# Nanobody variants against a Geobacter rubrerythrin diiron-binding domain-containing protein

The target was a rubrerythrin diiron-binding domain-containing protein from Geobacter, or possibly one domain of it.

Target sequence: MARMSVDMMTVLHKCAEIELKSMELYDLYADCFTHDLDVARMWRRAAREEEDHANQFRLALKMRDGVIREVNLDPCRVEYILKELQFAIDRVKLSCPTLEEAFHSAIKLEEDLSGMHVQYVVDFEDEMCRKFFNALMMDDKIHVSRLREAYDRQTKTRDR

Starting nanobody, numbered sequentially along the chain: EVQLLESGGGEVQPGGSLRLSCAASGFTVSTRIMSWYRQAPGKQREWVSVILRFGGTKYAESVKGRFTISRDNAKNTLYLQMSSLRAEDTAVYYCTSATPSPGDYYDDVIYWGQGTLVTVKP

Predicted structure:
């Protein structure tokens, strides 16, 4: 049976932190666009989705020994993404972005996070746990596509 | 209960100054997105300014450089300092408080004050 090592727990904690920082960034975008209810609502939804992703990593951290075989993510990539997220958060706190800037940043972030959800990062020893987490997850590709569609709608509507 | 009470409206000459206040109760102003809106006779309500929870501010282009939004956390009060006032600034001014909905809702919950009238007369 595989034991959850300190290194595995550390990476999983940082993955949850990445998702929580993504939630914070999207909530900051929603705040910046409070005067446009449709735009603010879109960013609130995105923030909620990132919260759900963070909760899935938190659930994985509560698994007993023998459930998780390994965690497949480079710690250096995790640290890089955390740093870029914090920089983005700090930048929004200094100055709100335009809608175009916010969408481009979010799409880039979601592409960088592709493959970082729990079903891709965690190799489960227990097949029932694997099936459970796979059923909980939405495909990263679907999430990015939803953002791209929202961007197209908002920019084309404003041009009219 | 969330309550917002605007004050400080009145008549002022063109080029004059006026400070609006919004006394808040039932919440702490620093925990919410606080805004000013205005509605001129016969026009739609329009956004004027916002102060965000982290302290950042944003202004509608029509008031930029002339109006300043601020808050006093100790007095739990939002302000709008208006200067270089013009006839087109005549409106009822509203204070608002917005917060993200909890749970599964994506809409912000928005509370509105009763409004205070600003009249700029020649």

All structures and outcomes described here were computed, and none was measured.

## Candidate 1: F54P

F54P, applied to the starting nanobody, was predicted to yield a far looser binder. In CDR2, F54 had rested against target L28 and K93, whereas the proline variant could not be placed reliably on the target. Proline removes the aromatic ring and restricts the backbone, and either change may have been too costly in this design. The starting nanobody remained the best design so far.

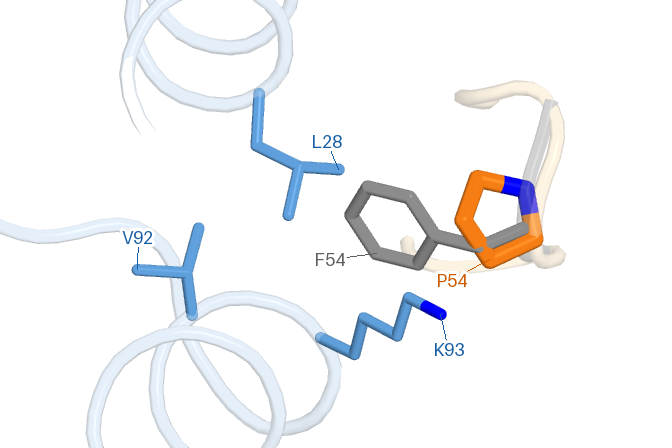
F54P is laid onto the earlier design's pose, with the old side chain gray, the new one orange, and target L28, V92 and K93 blue. These views use one predicted model apiece and draw its polar contacts as dashes; the text follows the consensus of the predictions, so the two can differ.

## Candidate 2: R53H and Y106L

R53H with Y106L probably left the nanobody binding much less tightly, according to the prediction. R53 in CDR2 had formed a salt bridge with target D31, while lying near the like charge of target R44. Y106 in CDR3 had lain against target R41, R45 and R48. No dependable complex emerged for the variant. A shorter, mostly neutral histidine would be unlikely to keep the salt bridge, but the effects of the two edits could not be separated. Neither was kept.

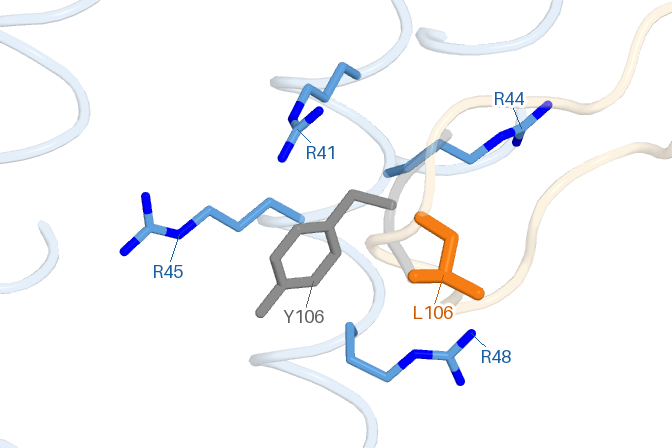
Y106L is laid onto the earlier design's pose beside target R41, R44, R45 and R48.

## Candidate 3: D108Y

For D108Y, the model expected binding to rise sharply. The CDR3 aspartate had made a salt bridge with target R44. Tyrosine instead hydrogen-bonded to target D31 and packed against T34, L37, A40 and R44. This partly nonpolar patch apparently suited a ring with a polar tip better than a small charged group.

Contacts also shifted elsewhere. Binder Y37 met target H35, binder L52 reached target C96, and binder G56 gained a backbone hydrogen bond with target K93. Binder R53 no longer sat close to the positive charge of target R44, while binder V50 and F54 lost their packing with target T34 and L28, respectively. This candidate became the best design so far.

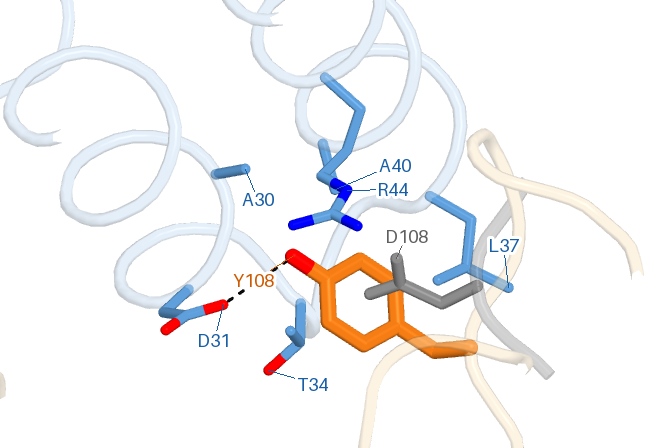
D108Y is shown with target A30, D31, T34, L37, A40 and R44.

## Candidate 4: S35K

Applied to this binder, S35K yielded far looser predicted binding. S35 in CDR1 had only grazed target T34, and the lysine variant had no convincing bound arrangement. A long, charged side chain may not have fitted where serine did, so a position with little target contact was not necessarily free to change. Serine was retained.

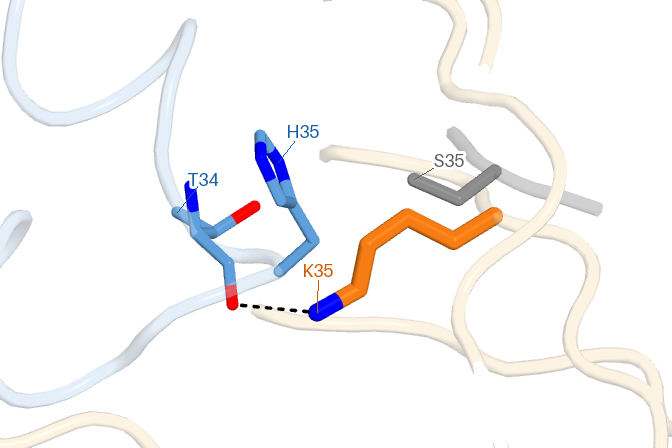
S35K is shown with target T34 and H35.

## Candidate 5: Y105G

Y105G probably left the nanobody binding about as tightly, as modelled. Y105 in CDR3 had leaned on target R48 and made a backbone hydrogen bond to target R44. Glycine lost the packing but kept the bond, and binder Y108 gained a hydrogen bond to the backbone of target D31. The ring at 105 therefore seemed dispensable. The edit was not carried forward.

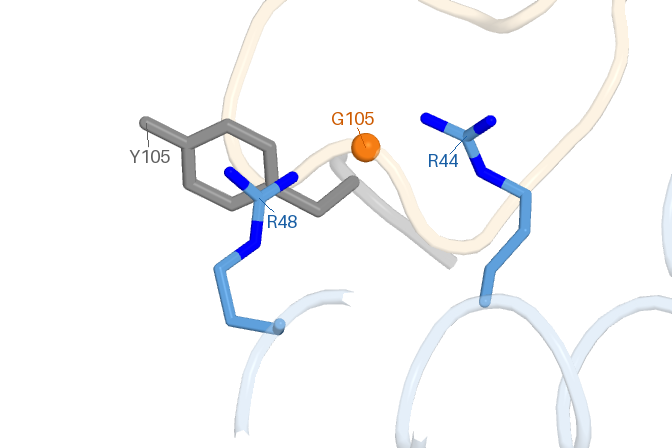
Y105G is shown with target R44 and R48.

## Candidate 6: Y106V

For Y106V, the model expected binding to hold. In the best design so far, this CDR3 tyrosine lay along target R41, R44, R45 and R48, with a backbone hydrogen bond to R41. Valine kept only the packing against R44 and R45, which suggested that a small nonpolar group was enough here. The best design so far was unchanged.

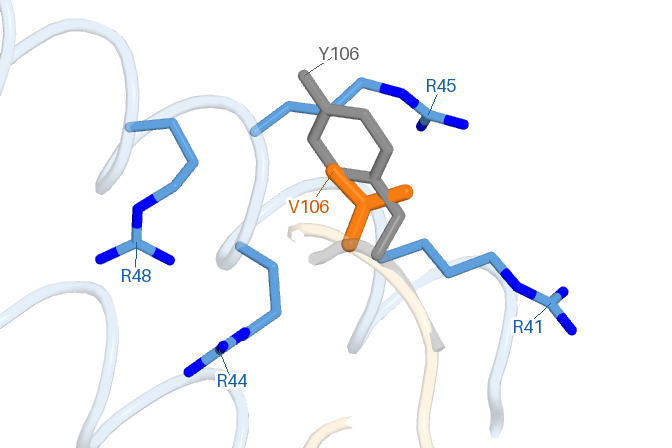
Y106V is shown with target R41, R44, R45 and R48.

## Candidate 7: V50G

V50G, applied to this binder, was predicted to loosen its hold on the target. V50 in CDR2 had only brushed target D31 and C32. Glycine made no lasting contact, although binder F54 regained target L28. These contacts did little to explain the decline. Valine may have supported neighbouring binder residues or steadied its strand, and it stayed in the design.

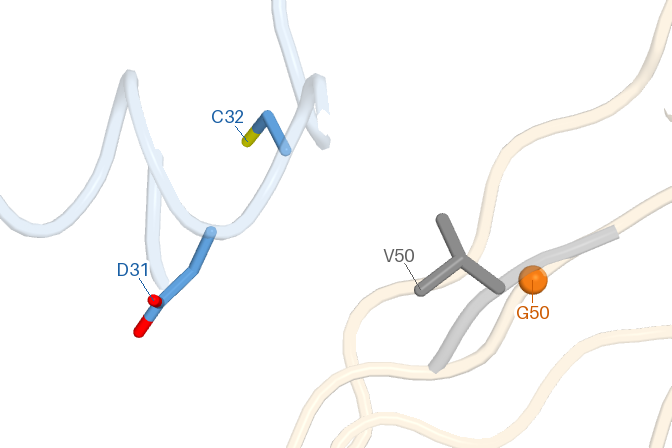
V50G is shown with target D31 and C32.

## Candidate 8: I33L and Y108L

Together, I33L and Y108L probably left binding much weaker, by the model's estimate. I33 in CDR1 had packed against target D31 and T34, and Y108 in CDR3 had bonded to D31 while covering the adjacent patch. The variant's position on the target was uncertain. Leucine at 108 could supply neither the ring nor the hydroxyl, a plausible cause, though the altered shape at 33 may also have mattered. Both edits were dropped.

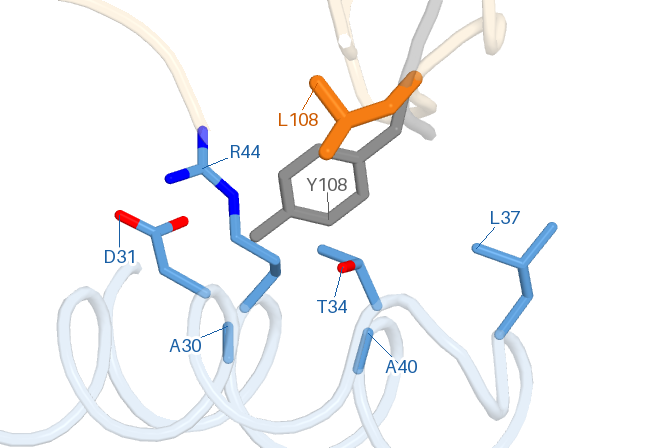
Y108L is laid onto the earlier design's pose beside target A30, D31, T34, L37, A40 and R44.

## Candidate 9: F54P

For F54P, now made in the design carrying Y108, the model expected binding to rise. Here the CDR2 phenylalanine had packed against target K93 alone, whereas proline reached both L28 and K93.

The same edit had fared very badly in the starting nanobody, and the two backgrounds differed only by D108Y. The interface around Y108, including the backbone bond from binder G56, may have seated CDR2 so that a compact, rigid ring fitted. F54P joined D108Y in the best design so far.

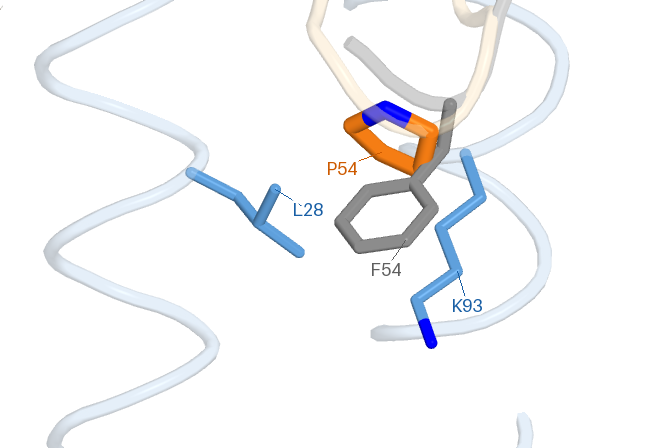
F54P is shown with target L28 and K93.

## Candidate 10: T57I

Applied to this design, T57I yielded a far looser binder in the prediction. The backbone of T57 in CDR2 had hydrogen-bonded to that of target C96, and no trustworthy complex was obtained with isoleucine. Both residues branch at the beta carbon, so the lost hydroxyl or extra bulk on that branch may have disturbed the pairing. The contacts did not establish a cause, and the edit was set aside.

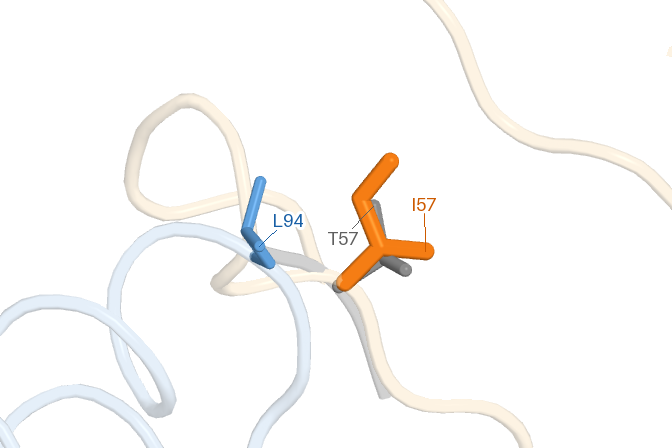
T57I is laid onto the earlier design's pose beside target L94.

## Candidate 11: D107W

D107W probably left the nanobody binding far less tightly, as computed. D107 in CDR3 had formed a salt bridge with target R41, and the model could not settle on a placement for the variant. Tryptophan removed a negative charge facing an arginine-rich helix and added considerable bulk, either of which could have accounted for the loss. Aspartate was kept.

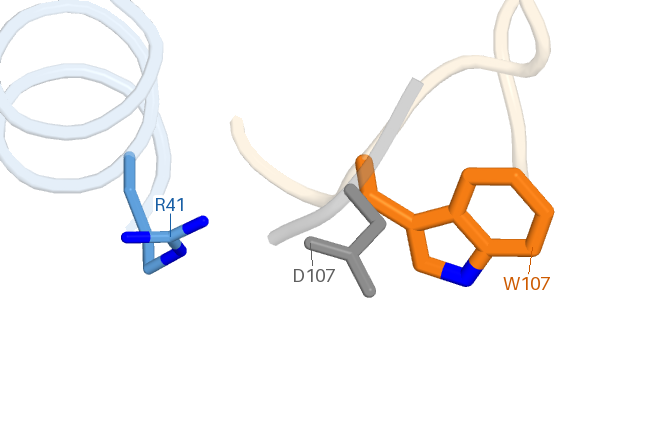
D107W is laid onto the earlier design's pose beside target R41.

## Candidate 12: G56E

For G56E, the model expected binding to fall steeply. G56 in CDR2 had shared a backbone hydrogen bond with target K93, while the glutamate variant lacked a well-defined binding mode. Glycine probably allowed a close approach or a backbone conformation that glutamate could not match. The edit was not adopted.

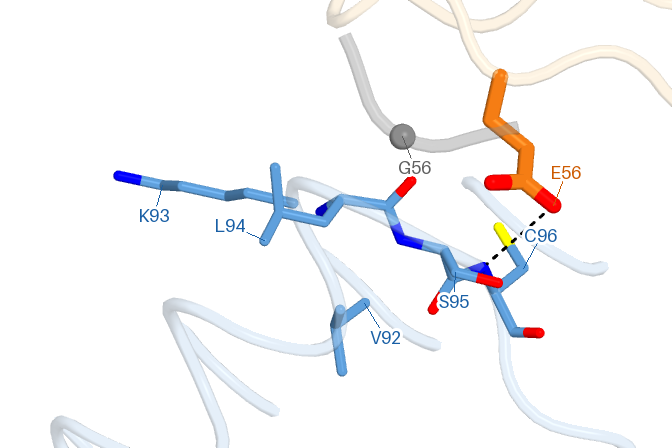
G56E is shown with target V92, K93, L94, S95 and C96.

## Candidate 13: K58G and Y105R

K58G and Y105R, applied together, were predicted to yield a tighter binder. K58 in CDR2 had packed against target F33 and C96, and glycine kept only a glancing contact with C96. In CDR3, R105 preserved both the backbone hydrogen bond to target R44 and the packing against target R48, despite their like charges.

Elsewhere, binder T57 added a backbone hydrogen bond with target L94, binder Y108 reached target A30, and binder I110 met target L37. Binder I33 lost target T34. Removing the lysine may have let CDR2 settle closer, but neither edit was tried alone, so the gain belonged to the pair. Both entered the best design so far.

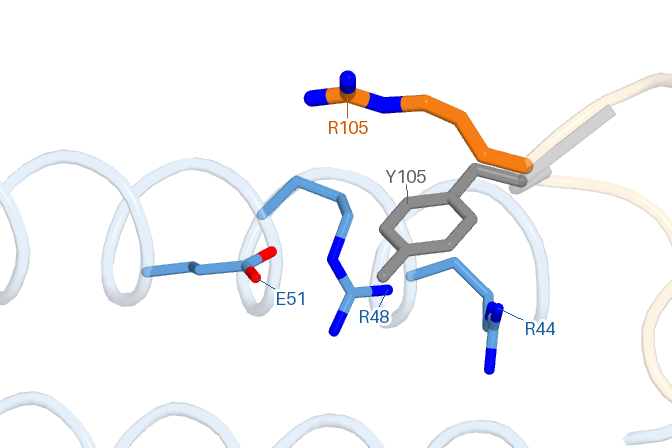
Y105R is shown with target R44, R48 and E51.

## Candidate 14: I33Y and R53Y

I33Y with R53Y probably left the nanobody much more loosely bound, in the model's view. Both positions had addressed target D31, I33 from CDR1 by packing and R53 from CDR2 through a salt bridge. No reliable arrangement was found with the two tyrosines. Loss of the charge pair, crowding by the rings, or both could have been responsible. Neither edit was retained.

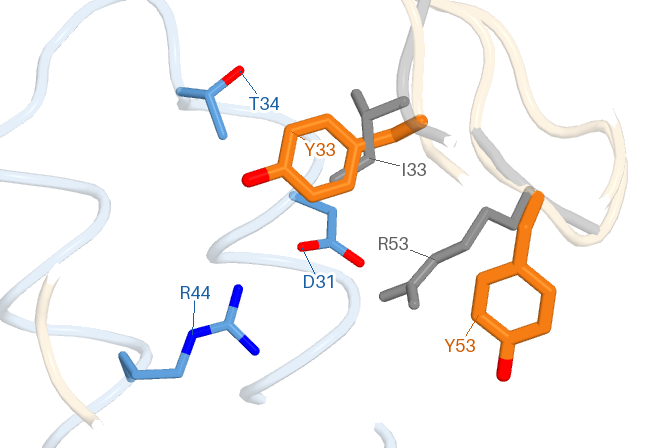
I33Y and R53Y are shown with target D31, T34 and R44.

## Candidate 15: D104E

For D104E, the model expected binding to stay about level. D104 in CDR3 had formed a salt bridge with target R41, but the longer glutamate found no stable partner. Binder R105 lost its backbone bond to target R44, while binder D107 gained packing against R41. With D107 still engaging that arginine, the bridge from 104 may have been redundant. The edit was not taken forward.

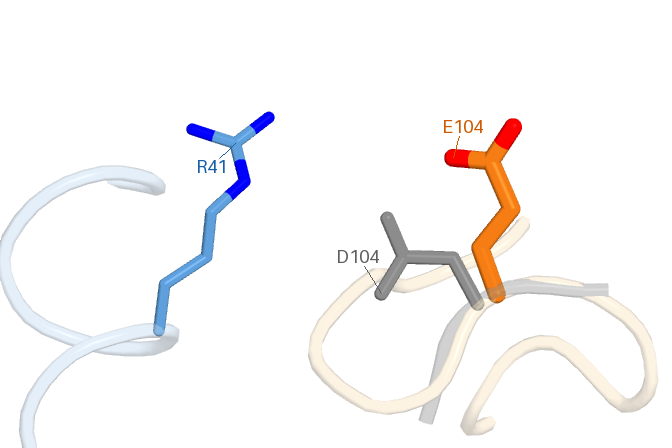
D104E is shown with target R41.

## Candidate 16: D104W

D104W yielded a binder predicted to be roughly equivalent to the best design so far. The salt bridge to target R41 again disappeared, as did the backbone bond from binder R105 to target R44, and tryptophan made no persistent contact. Tolerance of both glutamate and tryptophan suggested that this CDR3 position had room to spare and contributed little. D104 stayed.

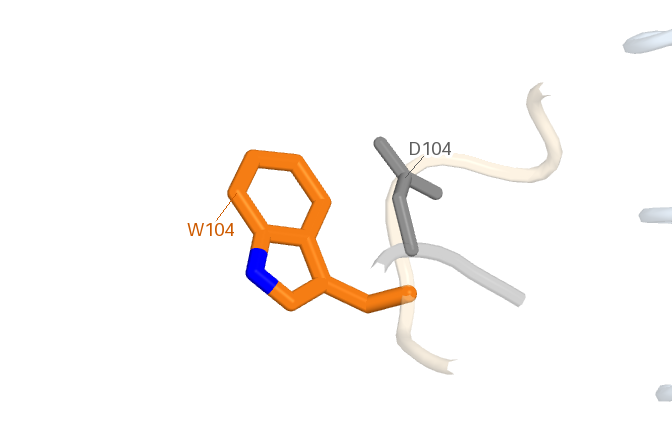
D104W is shown with the old binder laid onto the new pose and no target residue near enough to draw.

## Candidate 17: T57L and I110Q

T57L with I110Q probably left binding about as tight, according to the model. L57 in CDR2 kept the backbone hydrogen bonds with target L94 and C96. In CDR3, Q110 gave up isoleucine's contact with target L37, which binder Y108 also lost.

Unless the edits offset each other, neither the threonine hydroxyl nor the L37 packing was essential. The contrast with T57I pointed tentatively to shape, since leucine carries the same bulk as isoleucine but branches farther from the backbone. The pair was not adopted.

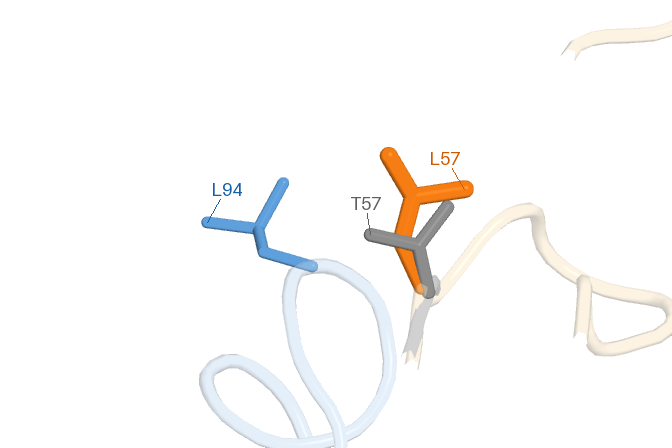
T57L is shown with target L94.

## Candidate 18: P54D and D107E

For P54D with D107E, the model expected binding to fall a long way. P54 in CDR2 had nestled against target L28 and K93, and D107 in CDR3 had paired with target R41. The variant could not be positioned with any certainty. Aspartate may have been a poor neighbour for the leucine, and glutamate may have misplaced the charge at 107, but their separate effects were unknown. Both were discarded.

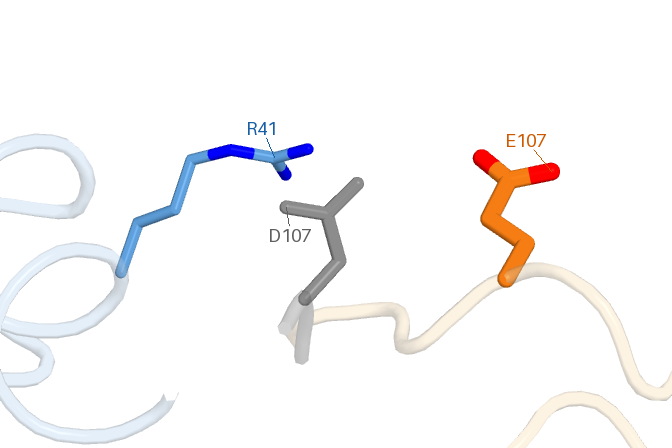
D107E is laid onto the earlier design's pose beside target R41.

## The design with F54P, K58G, Y105R and D108Y

Candidate 13 was the best overall. Its interface was modelled with confidence, and its predicted binding was far stronger than that of the starting nanobody.

Final sequence: EVQLLESGGGEVQPGGSLRLSCAASGFTVSTRIMSWYRQAPGKQREWVSVILRPGGTGYAESVKGRFTISRDNAKNTLYLQMSSLRAEDTAVYYCTSATPSPGDRYDYVIYWGQGTLVTVKP

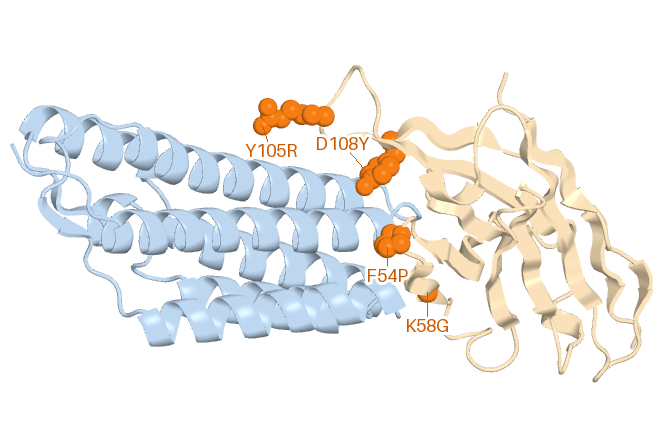
The whole final complex is shown with the target pale blue, the binder pale orange, and side chains that differ from the start as orange spheres.

## What the predictions favored for this target

The clearest preference was for tyrosine at binder position 108, hydrogen-bonding to target D31 and covering target A30, T34, L37, A40 and R44. Nonpolar I33 and L52 and positive R53 on the binder also surrounded D31, while framework Y37 and W47 flanked target H35. Every candidate that altered 33 or 53 fared much worse, though each carried two edits.

Along target K93 to C96, the predictions favored backbone pairing with CDR2, using glycine at 56 and threonine, or possibly leucine, at 57. Proline at binder 54 helped only with Y108 present. Glycine at 58 and arginine at 105 were favored as a pair.

Facing the target's arginine-rich helix, the predictions favored keeping aspartate at binder 107 for target R41. Binder positions 104, 105 and 106 were more permissive, and each gave up contacts without a clear cost.

The binder edits to avoid, on these predictions, were lysine at 35, glycine at 50, glutamate at 56, isoleucine at 57 and tryptophan at 107, along with P54D and D107E in combination. Positions 35 and 50 hardly met the target, yet the predictions favored keeping the small serine and the nonpolar valine there.